# Mutating a minibinder against an Achromobacter AlpA family protein

A tyrosine, able both to pack through its ring and to hydrogen-bond through its hydroxyl, stood out among the mostly aliphatic helical residues of the binding site. The target was an AlpA family phage regulatory protein from Achromobacter, possibly a single domain of it, and the binder had 68 residues. All structures and binding effects described here were computed, and none was measured.

Target sequence: MSAEFRIEPVYVDLPTVALITTLAESTIQAMVTRNEFPAPRELSGRRVGYLYAEVVEWAASRPRSTILPPCNTGAKKRRRAPARSAGG

Starting binder sequence: SITQKDLQKIFKNPDKFAKALAEIPGLPESAQKFIKSFEENGHPDNGDKLKVIHENPPVVKKAIDKIS

Predicted complex (target, then binder):
């Protein structure tokens, strides 16, 4: 009888969350503000961390995509102003 | 025993991770599915990667040890 459900690590930092999710750090922070991503937890002093189990659960709950990747014809970096649909 | 540094290695070098994982004999089914998905699609989605990591810690740790 084996218990293989250990969730490690317990906490991960924002750069690690960005690596796991393939999202920019700023995108993750915006999603937290909109309650679209698990909020980080206070750890010690000024440090915060993301509960790894919550990040995993979030990732597992993502629907499989039926949306094609955005067409990137003609819109390289010309839209620096934060138009929501163009910011990406 | 999977650490944050281990996760960084996996997600910074998904190609190396998949190759290292494929070299381990006796892989569990979820690890085999991950490798097949990687070979077919290049990069399986993040949910599939995390599932392999969570379901197979000793195998994943072994694969990470093969990555430098």
């Amino acid at each position: 009888m084996s218990a293989e459900f250990r969730i490690e690590p317990v906490y991960v930092d924002l750069p690690t969350v960005a690596l796991i999710t393939t999202l920019a750090e700023s995108t993750i922070q915006a999603m937290v503000t909109r309650n679209e991503f698990p909020a980080p937890r206070e750890l010690s002093g000024r440090r915060v961390g993301y509960l790894y189990a919550e990040v995993v659960e979030w990732a597992a709950s993502r629907p499989r995509s039926t949306i094609l990747p955005p067409c990137n014809t003609g819109a390289k970096k010309r839209r620096r102003a934060p138009a929501r649909s163009a910011g990406g | 025993s999977i650490t944050q540094k281990d996760l960084q290695k996996i997600f910074k070098n998904p190609d190396k991770f998949a190759k290292a994982l494929a070299e381990i004999p006796g892989l569990p089914e979820s690890a085999q599915k991950f490798i097949k998905s990687f070979e077919e699609n290049g990069h399986p989605d993040n949910g599939d990667k995390l599932k392999v990591i969570h379901e197979n810690p000793p195998v994943v740790k072994k694969a990470i040890d093969k990555i430098s």

In the starting model, binder helix 1 placed Gln4 and Gln8 against the target's Thr16, Leu7 against its Tyr52, and Phe11 against its Leu19 and Ile20. Binder helix 4 contributed Asn46, Leu50 and His54. Each round mutated the template, meaning the best binder so far, and was compared with it.

## Round 1. Ile35Val

Ile35Val was predicted to be an affinity-neutral change. Neither side chain at this helix 3 position made steady contact with the target. Elsewhere, binder Ile2 gained packing on target Ile7, and binder Gln4 lost its hydrogen bond to the side chain of target Asp13. The template was kept.

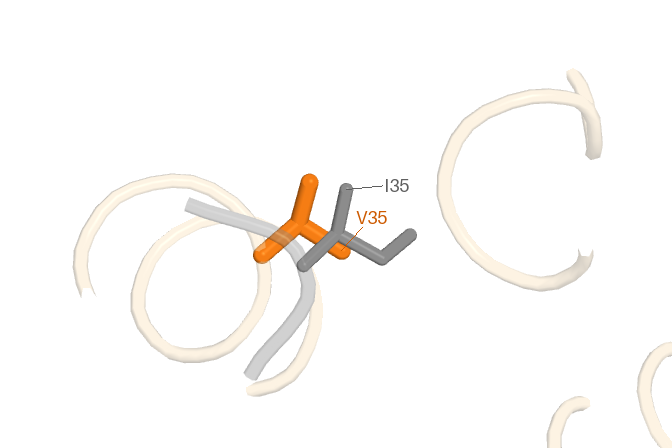
Ile35Val, with no target residue close enough to draw; close-ups show old side chains in gray, new ones in orange and target residues in blue. Here and below, any dashes link polar atoms that lie close in one sampled model; the text goes by what most predictions agree on, which may be fewer bonds.

## Round 2. Gln4Lys + Gln8Leu + Phe11Ala + Leu50Tyr

These mutations greatly weakened predicted binding and were discarded. The binder could no longer be placed reliably. The glutamines had hydrogen-bonded to target Thr16, while Phe11 had covered target Leu19 and Ile20, and Leu50 had met target Val56. With polar and nonpolar contacts altered together, no single mutation could be blamed.

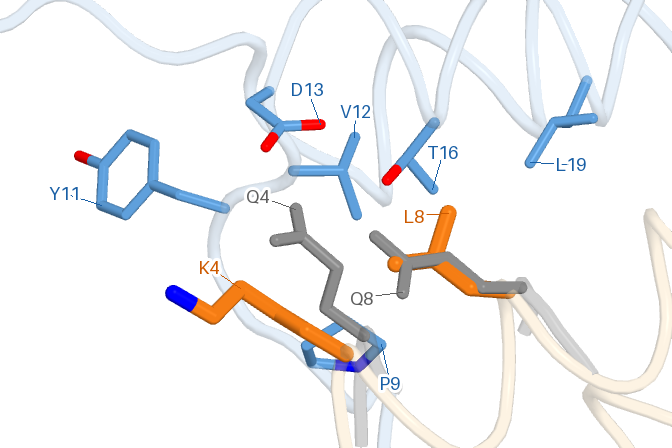
Gln4Lys and Gln8Leu, overlaid on the template's pose near target Val12, Asp13, Thr16 and Leu19.

## Round 3. Phe11Asn + Lys12Leu + Leu50Ile + His54Phe

Bearing these substitutions, the binder was predicted to bind far less strongly, and the template stood. No dependable pose emerged. Phe11 and Lys12 had both rested on target Leu19, Leu50 on target Val56, and His54 on target Ile7, Tyr52 and Val56. Both contacting helices had changed, leaving the cause unresolved.

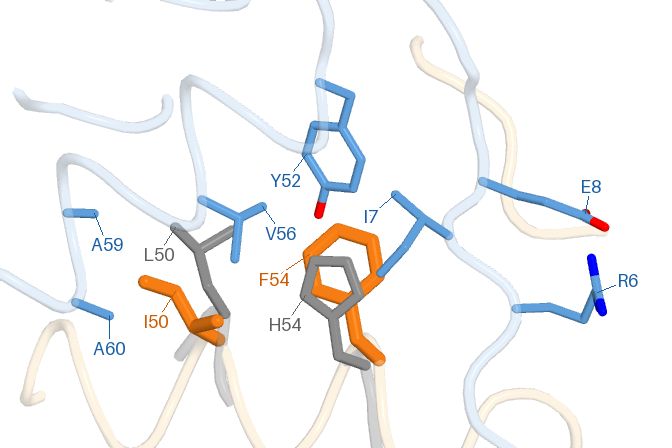
His54Phe and Leu50Ile, overlaid on the template's pose near target Ile7, Tyr52 and Val56.

## Round 4. Phe38Tyr

As far as predicted binding went, Phe38Tyr was neutral and was not adopted. This helix 3 position had no lasting target contact with or without the hydroxyl. The pose shifted: binder Ile2 packed on target Ile7 and formed backbone hydrogen bonds with target Arg6 and Glu8, while binder Gln4 again released the target's Asp13 side chain.

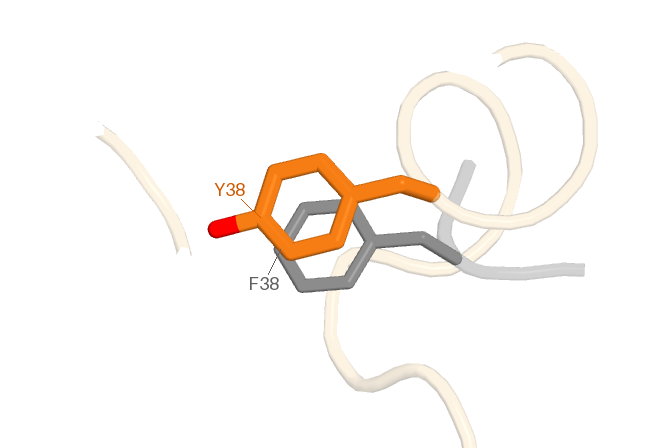
Phe38Tyr, with no target residue near enough to be shown.

## Round 5. Gln4Tyr

Gln4Tyr was predicted to be a strongly affinity-reducing change and was rejected. In helix 1, glutamine had packed on target Val12 and hydrogen-bonded to target Thr16 and Asp13, including the Asp13 backbone. Tyrosine gave no reliable complex, probably because a bulky ring could not reproduce the hydrogen bonding of a slender amide.

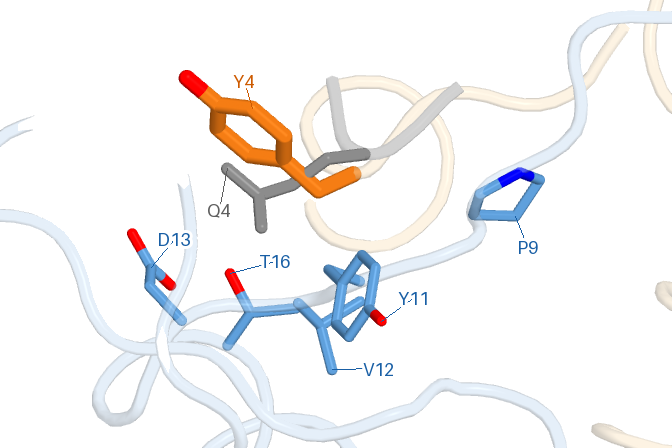
Gln4Tyr beside target Val12, Asp13 and Thr16.

## Round 6. Ser1Glu + Phe11Tyr + Asp45Thr + Asn46Ala

This combination left predicted binding about as it was, and the template remained. In a shifted pose, Tyr11 preserved the packing on target Leu19 and Ile20 and added a hydrogen bond to target Tyr52. Ala46 exchanged asparagine's bond to the target's Ile20 backbone for packing on its Ala59 and Ala60. Glu1 only grazed target Glu8, to which Ser1 had hydrogen-bonded, and position 45 stayed out of contact. Gains and losses may have cancelled.

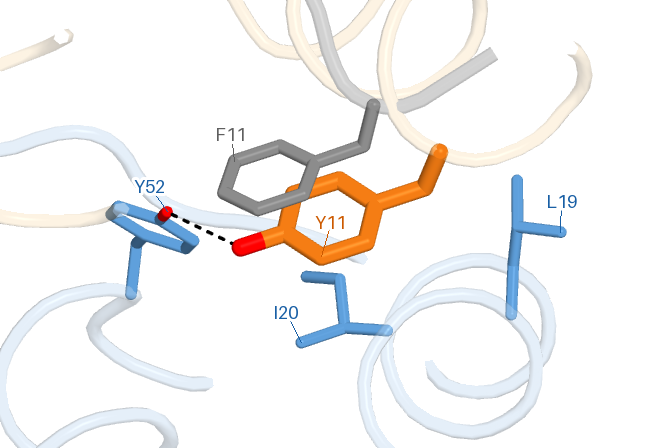
Phe11Tyr with target Leu19, Ile20 and Tyr52.

## Round 7. Asp45Tyr

Bearing Asp45Tyr, the binder was predicted to bind with essentially unchanged strength, so the mutation was dropped. Neither residue at this loop position engaged the target steadily. The pose moved and binder Gln4 lost its bond to the target's Asp13 side chain, which again appeared dispensable.

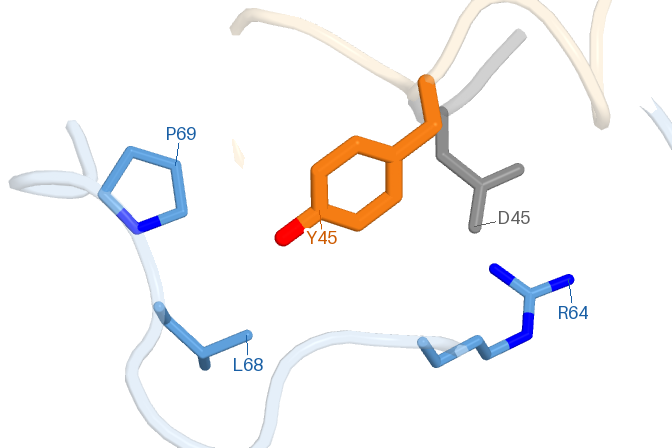
Asp45Tyr near target Arg64, Leu68 and Pro69, with the template laid onto the new pose.

## Round 8. Phe11Asn

For predicted binding, Phe11Asn was severely detrimental and was discarded. It yielded no trustworthy pose. A small polar amide was presumably a poor substitute for the ring covering target Leu19 and Ile20. This mutation alone could have accounted for the result of round 3.

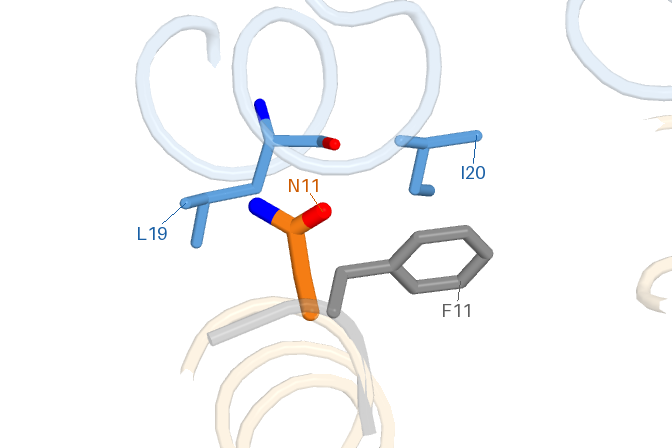
Phe11Asn, overlaid on the template's pose beside target Leu19 and Ile20.

## Round 9. Gly47Ile + Lys49Met + Leu50Ala + Lys51Leu

This helix 4 variant was predicted to enhance affinity greatly and became the template. Gly47 and Lys51 had made no steady contact, whereas Ile47 packed on target Ala59 and Leu51 on target Ala60. Ala50 still met target Val56, and its backbone now hydrogen-bonded to target Tyr52. Position 49 remained out of contact.

The pose shifted, bringing binder Ile53 onto target Tyr52 and binder His54 onto target Ala53, while binder Asn46 added a bond to the target's Leu19 backbone. Larger aliphatic groups facing the alanines, with a smaller one at position 50, plausibly let the helices fit more closely, although no mutation was tested separately.

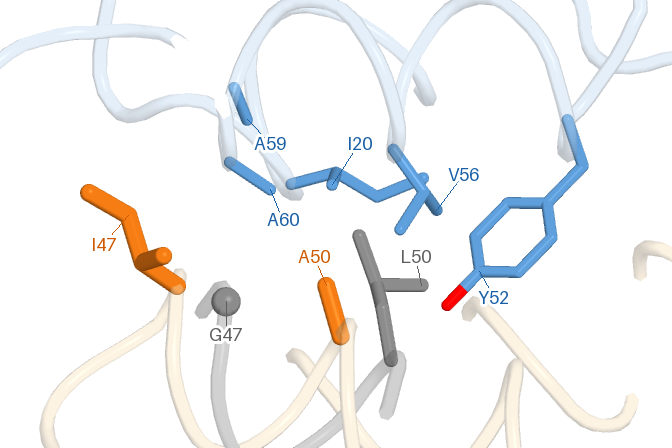
Leu50Ala and Gly47Ile with target Tyr52, Val56, Ala59 and Ala60.

## Round 10. Asn46Ile

Asn46Ile weakened predicted binding and was not kept. At this helix 4 position, asparagine had hydrogen-bonded to the backbone of target Leu19 and Ile20, whereas isoleucine only brushed Ile20. Binder His54 also left target Ala53. The bonds were apparently lost without compensating packing, such as alanine had found in round 6.

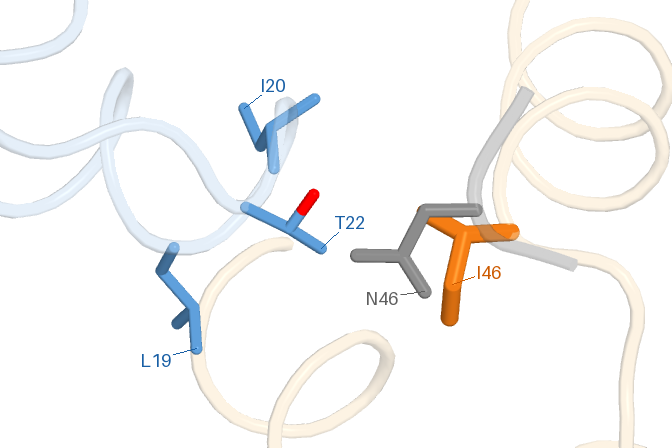
Asn46Ile beside target Leu19, Ile20 and Thr22.

## Round 11. His54Leu

Bearing His54Leu, the binder was predicted to bind more strongly, and this variant became the template. Histidine in helix 4 had packed on target Ala53 and Val56. Leucine kept these contacts and added target Tyr52, while binder Ile47 extended to target Ala60. An aliphatic side chain probably suited this nonpolar patch better than a polar imidazole.

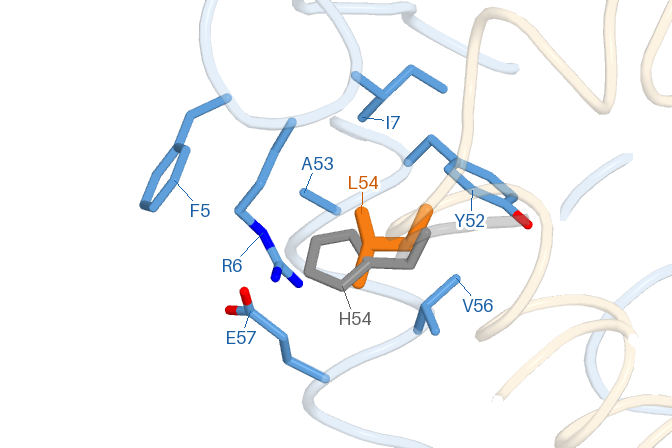
His54Leu among target Ile7, Tyr52, Ala53 and Val56.

## Round 12. Gln4Ser + Leu7Tyr + Phe11Leu + Glu55Gln

As far as predicted binding went, this set was highly detrimental and was rejected. No pose could be assigned with confidence. It shortened Gln4, enlarged Leu7 where it had met target Val10 and Tyr52, and removed the Phe11 ring. Glu55 had made no steady contact, so the helix 1 mutations were the likelier causes.

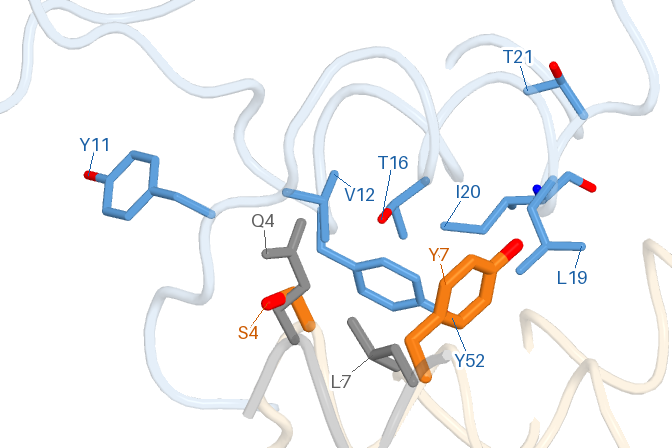
Gln4Ser and Leu7Tyr, overlaid on the template's pose near target Val12, Thr16 and Tyr52.

## Round 13. Gln4Pro

Gln4Pro was predicted to be an affinity-reducing change and was set aside. Proline packed on target Val10 but lacked glutamine's hydrogen bonds to the target's Asp13 backbone and Thr16. Binder Phe11 also slipped off target Leu19. Together with round 5, this suggested that the amide helped anchor helix 1.

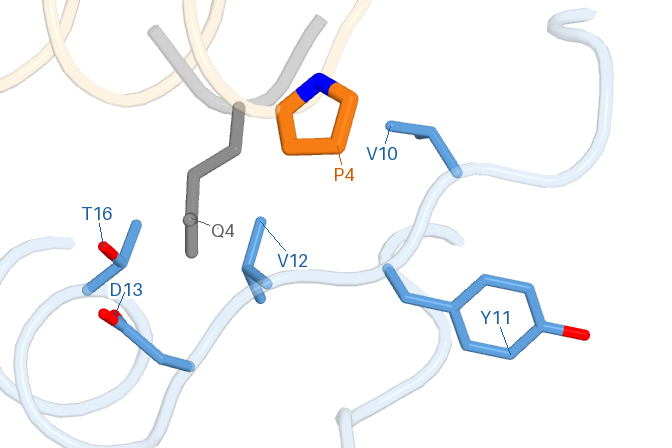
Gln4Pro with target Val10, Val12, Asp13 and Thr16.

## Round 14. Phe11Met

Phe11Met weakened predicted binding, and phenylalanine was retained. Methionine reached target Ile20 but no longer Leu19. Binder Leu7 also lost target Val10, and binder Asn46 lost its bond to the target's Ile20 backbone. Hydrophobicity alone seemed insufficient at a position where only aromatic rings had spanned both aliphatic residues.

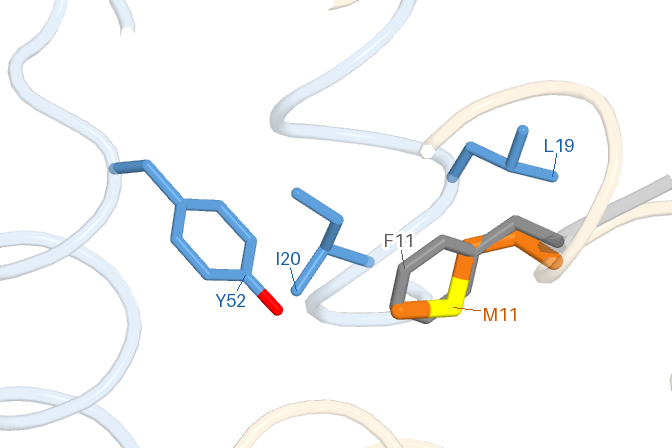
Phe11Met near target Leu19, Ile20 and Tyr52, with the template laid onto the new pose.

## Round 15. Ser1Met

Bearing Ser1Met, the binder was predicted to bind less strongly, so the template stood. At the N-terminus, serine had scarcely touched target Glu8, whereas methionine packed against it. The contacts did not explain the decline.

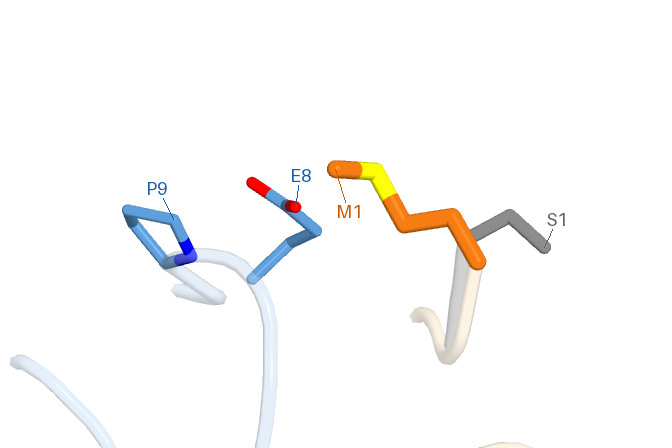
Ser1Met beside target Glu8 and Pro9.

## Round 16. Ser1Asn + Thr3Val + Ala50Leu + Pro58Tyr

For predicted binding, these mutations were strongly detrimental and were discarded. Leu50 kept alanine's contacts and added packing on target Tyr52, but binder Asn46 lost its bonds to the target backbone and binder Leu51 left target Val56. Asn1, Val3 and Tyr58 only skimmed the target. The restored bulk at position 50 may have pushed helix 4 away, though it was not tested alone.

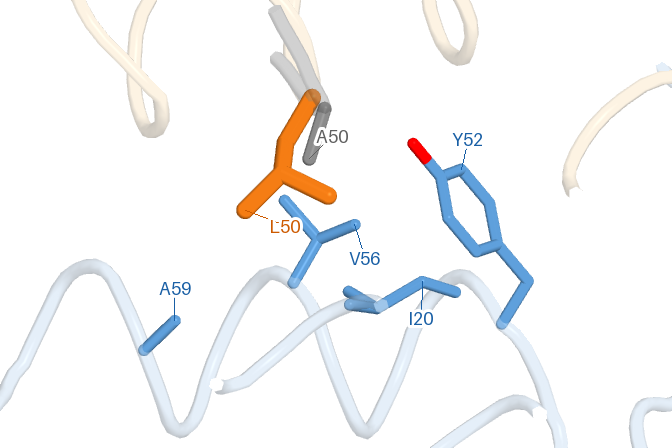
Ala50Leu with target Ile20, Tyr52, Val56 and Ala59.

## Round 17. Ser1Arg + Asn46His + Glu55Asp + Pro57Asn

This variant was predicted to reduce affinity sharply and was rejected. Its position on the target was uncertain. Asn46 had bonded to the backbone of target Leu19 and Ile20, and Pro57 in helix 5 had packed on target Ile7, while Ser1 and Glu55 had made little or no contact. Replacing either Asn46 or Pro57 could have contributed.

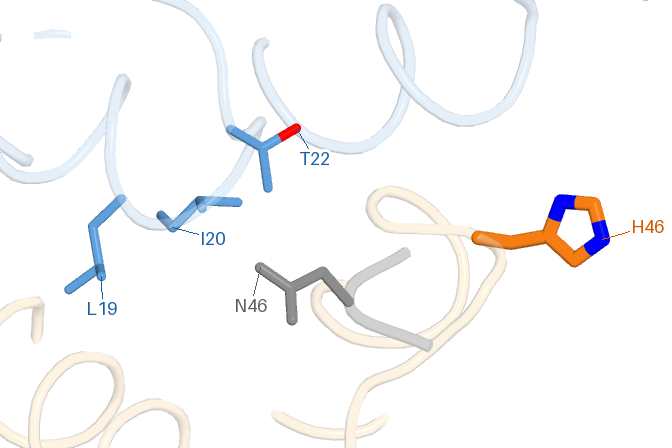
Asn46His, overlaid on the template's pose near target Leu19, Ile20 and Thr22.

## Round 18. Pro44Val

Pro44Val strengthened predicted binding and was carried into the template. Neither residue at this loop position contacted the target steadily, and binder Leu54 lost its packing on target Val56. The contacts therefore offered no explanation, although removing proline might have relaxed the loop leading into helix 4.

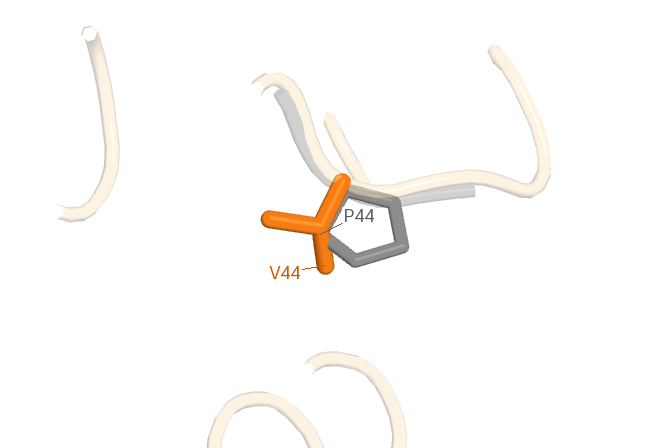
Pro44Val, with no target residue close enough to appear.

## Round 19. Glu23Asp

Bearing Glu23Asp, the binder was predicted to bind about as strongly as before, and the template was retained. Neither acidic side chain in helix 2 engaged the target. Binder Leu54 lost its packing on target Tyr52 without evident cost.

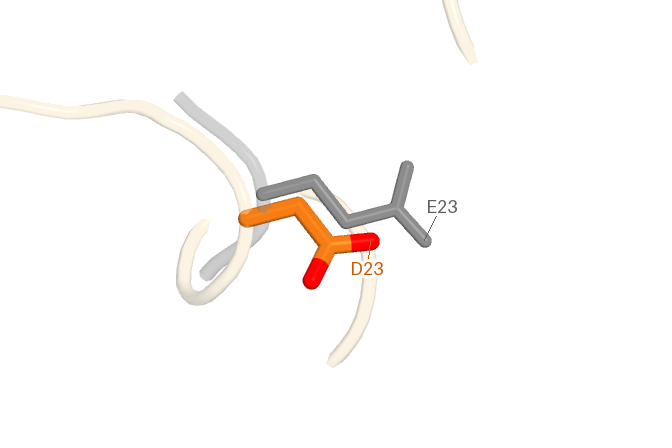
Glu23Asp, with no target residue within drawing range.

## The best design and what the target favored

The best design came from round 18 and carried Pro44Val + Gly47Ile + Lys49Met + Leu50Ala + Lys51Leu + His54Leu. It was predicted to bind far better than the starting binder, through a confidently modelled interface.

Final binder sequence: SITQKDLQKIFKNPDKFAKALAEIPGLPESAQKFIKSFEENGHVDNIDMALVILENPPVVKKAIDKIS

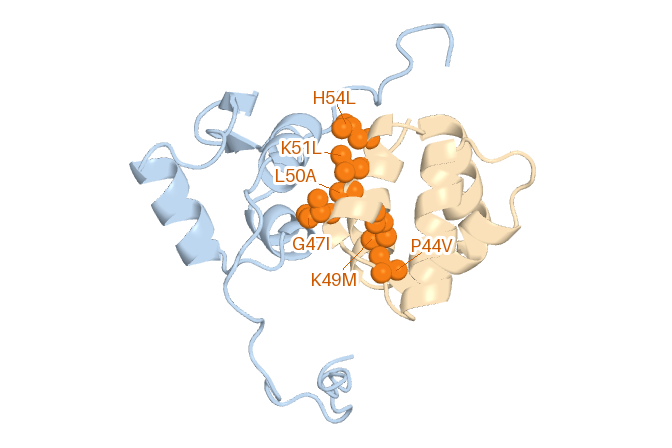
The final complex, with the target in pale blue, the binder in pale orange and side chains differing from the start as orange spheres.

On binder helix 1, the predictions favored glutamine at position 4, bonding to the target's Asp13 backbone and Thr16, and an aromatic ring at position 11 over the target's Leu19 and Ile20. Binder Leu7, Gln8 and Lys12 supported this face but were never varied alone.

On helix 4, they favored Asn46 against the backbone of target Leu19 and Ile20, followed by an aliphatic surface. Binder Ile47, a small Ala50 and Leu51, favored as a group, covered target Val56, Ala59 and Ala60. Binder Ile53 and Leu54 met target Tyr52, with Leu54 also reaching target Ile7 and Ala53. Beyond this helix, binder Pro57 and Pro58 lay on target Phe5, and valine was preferred at binder position 44 for reasons that remained unclear.

The predictions argued against tyrosine or proline at binder position 4, asparagine or methionine at 11, isoleucine at 46, methionine at 1 and, more tentatively, renewed bulk at 50.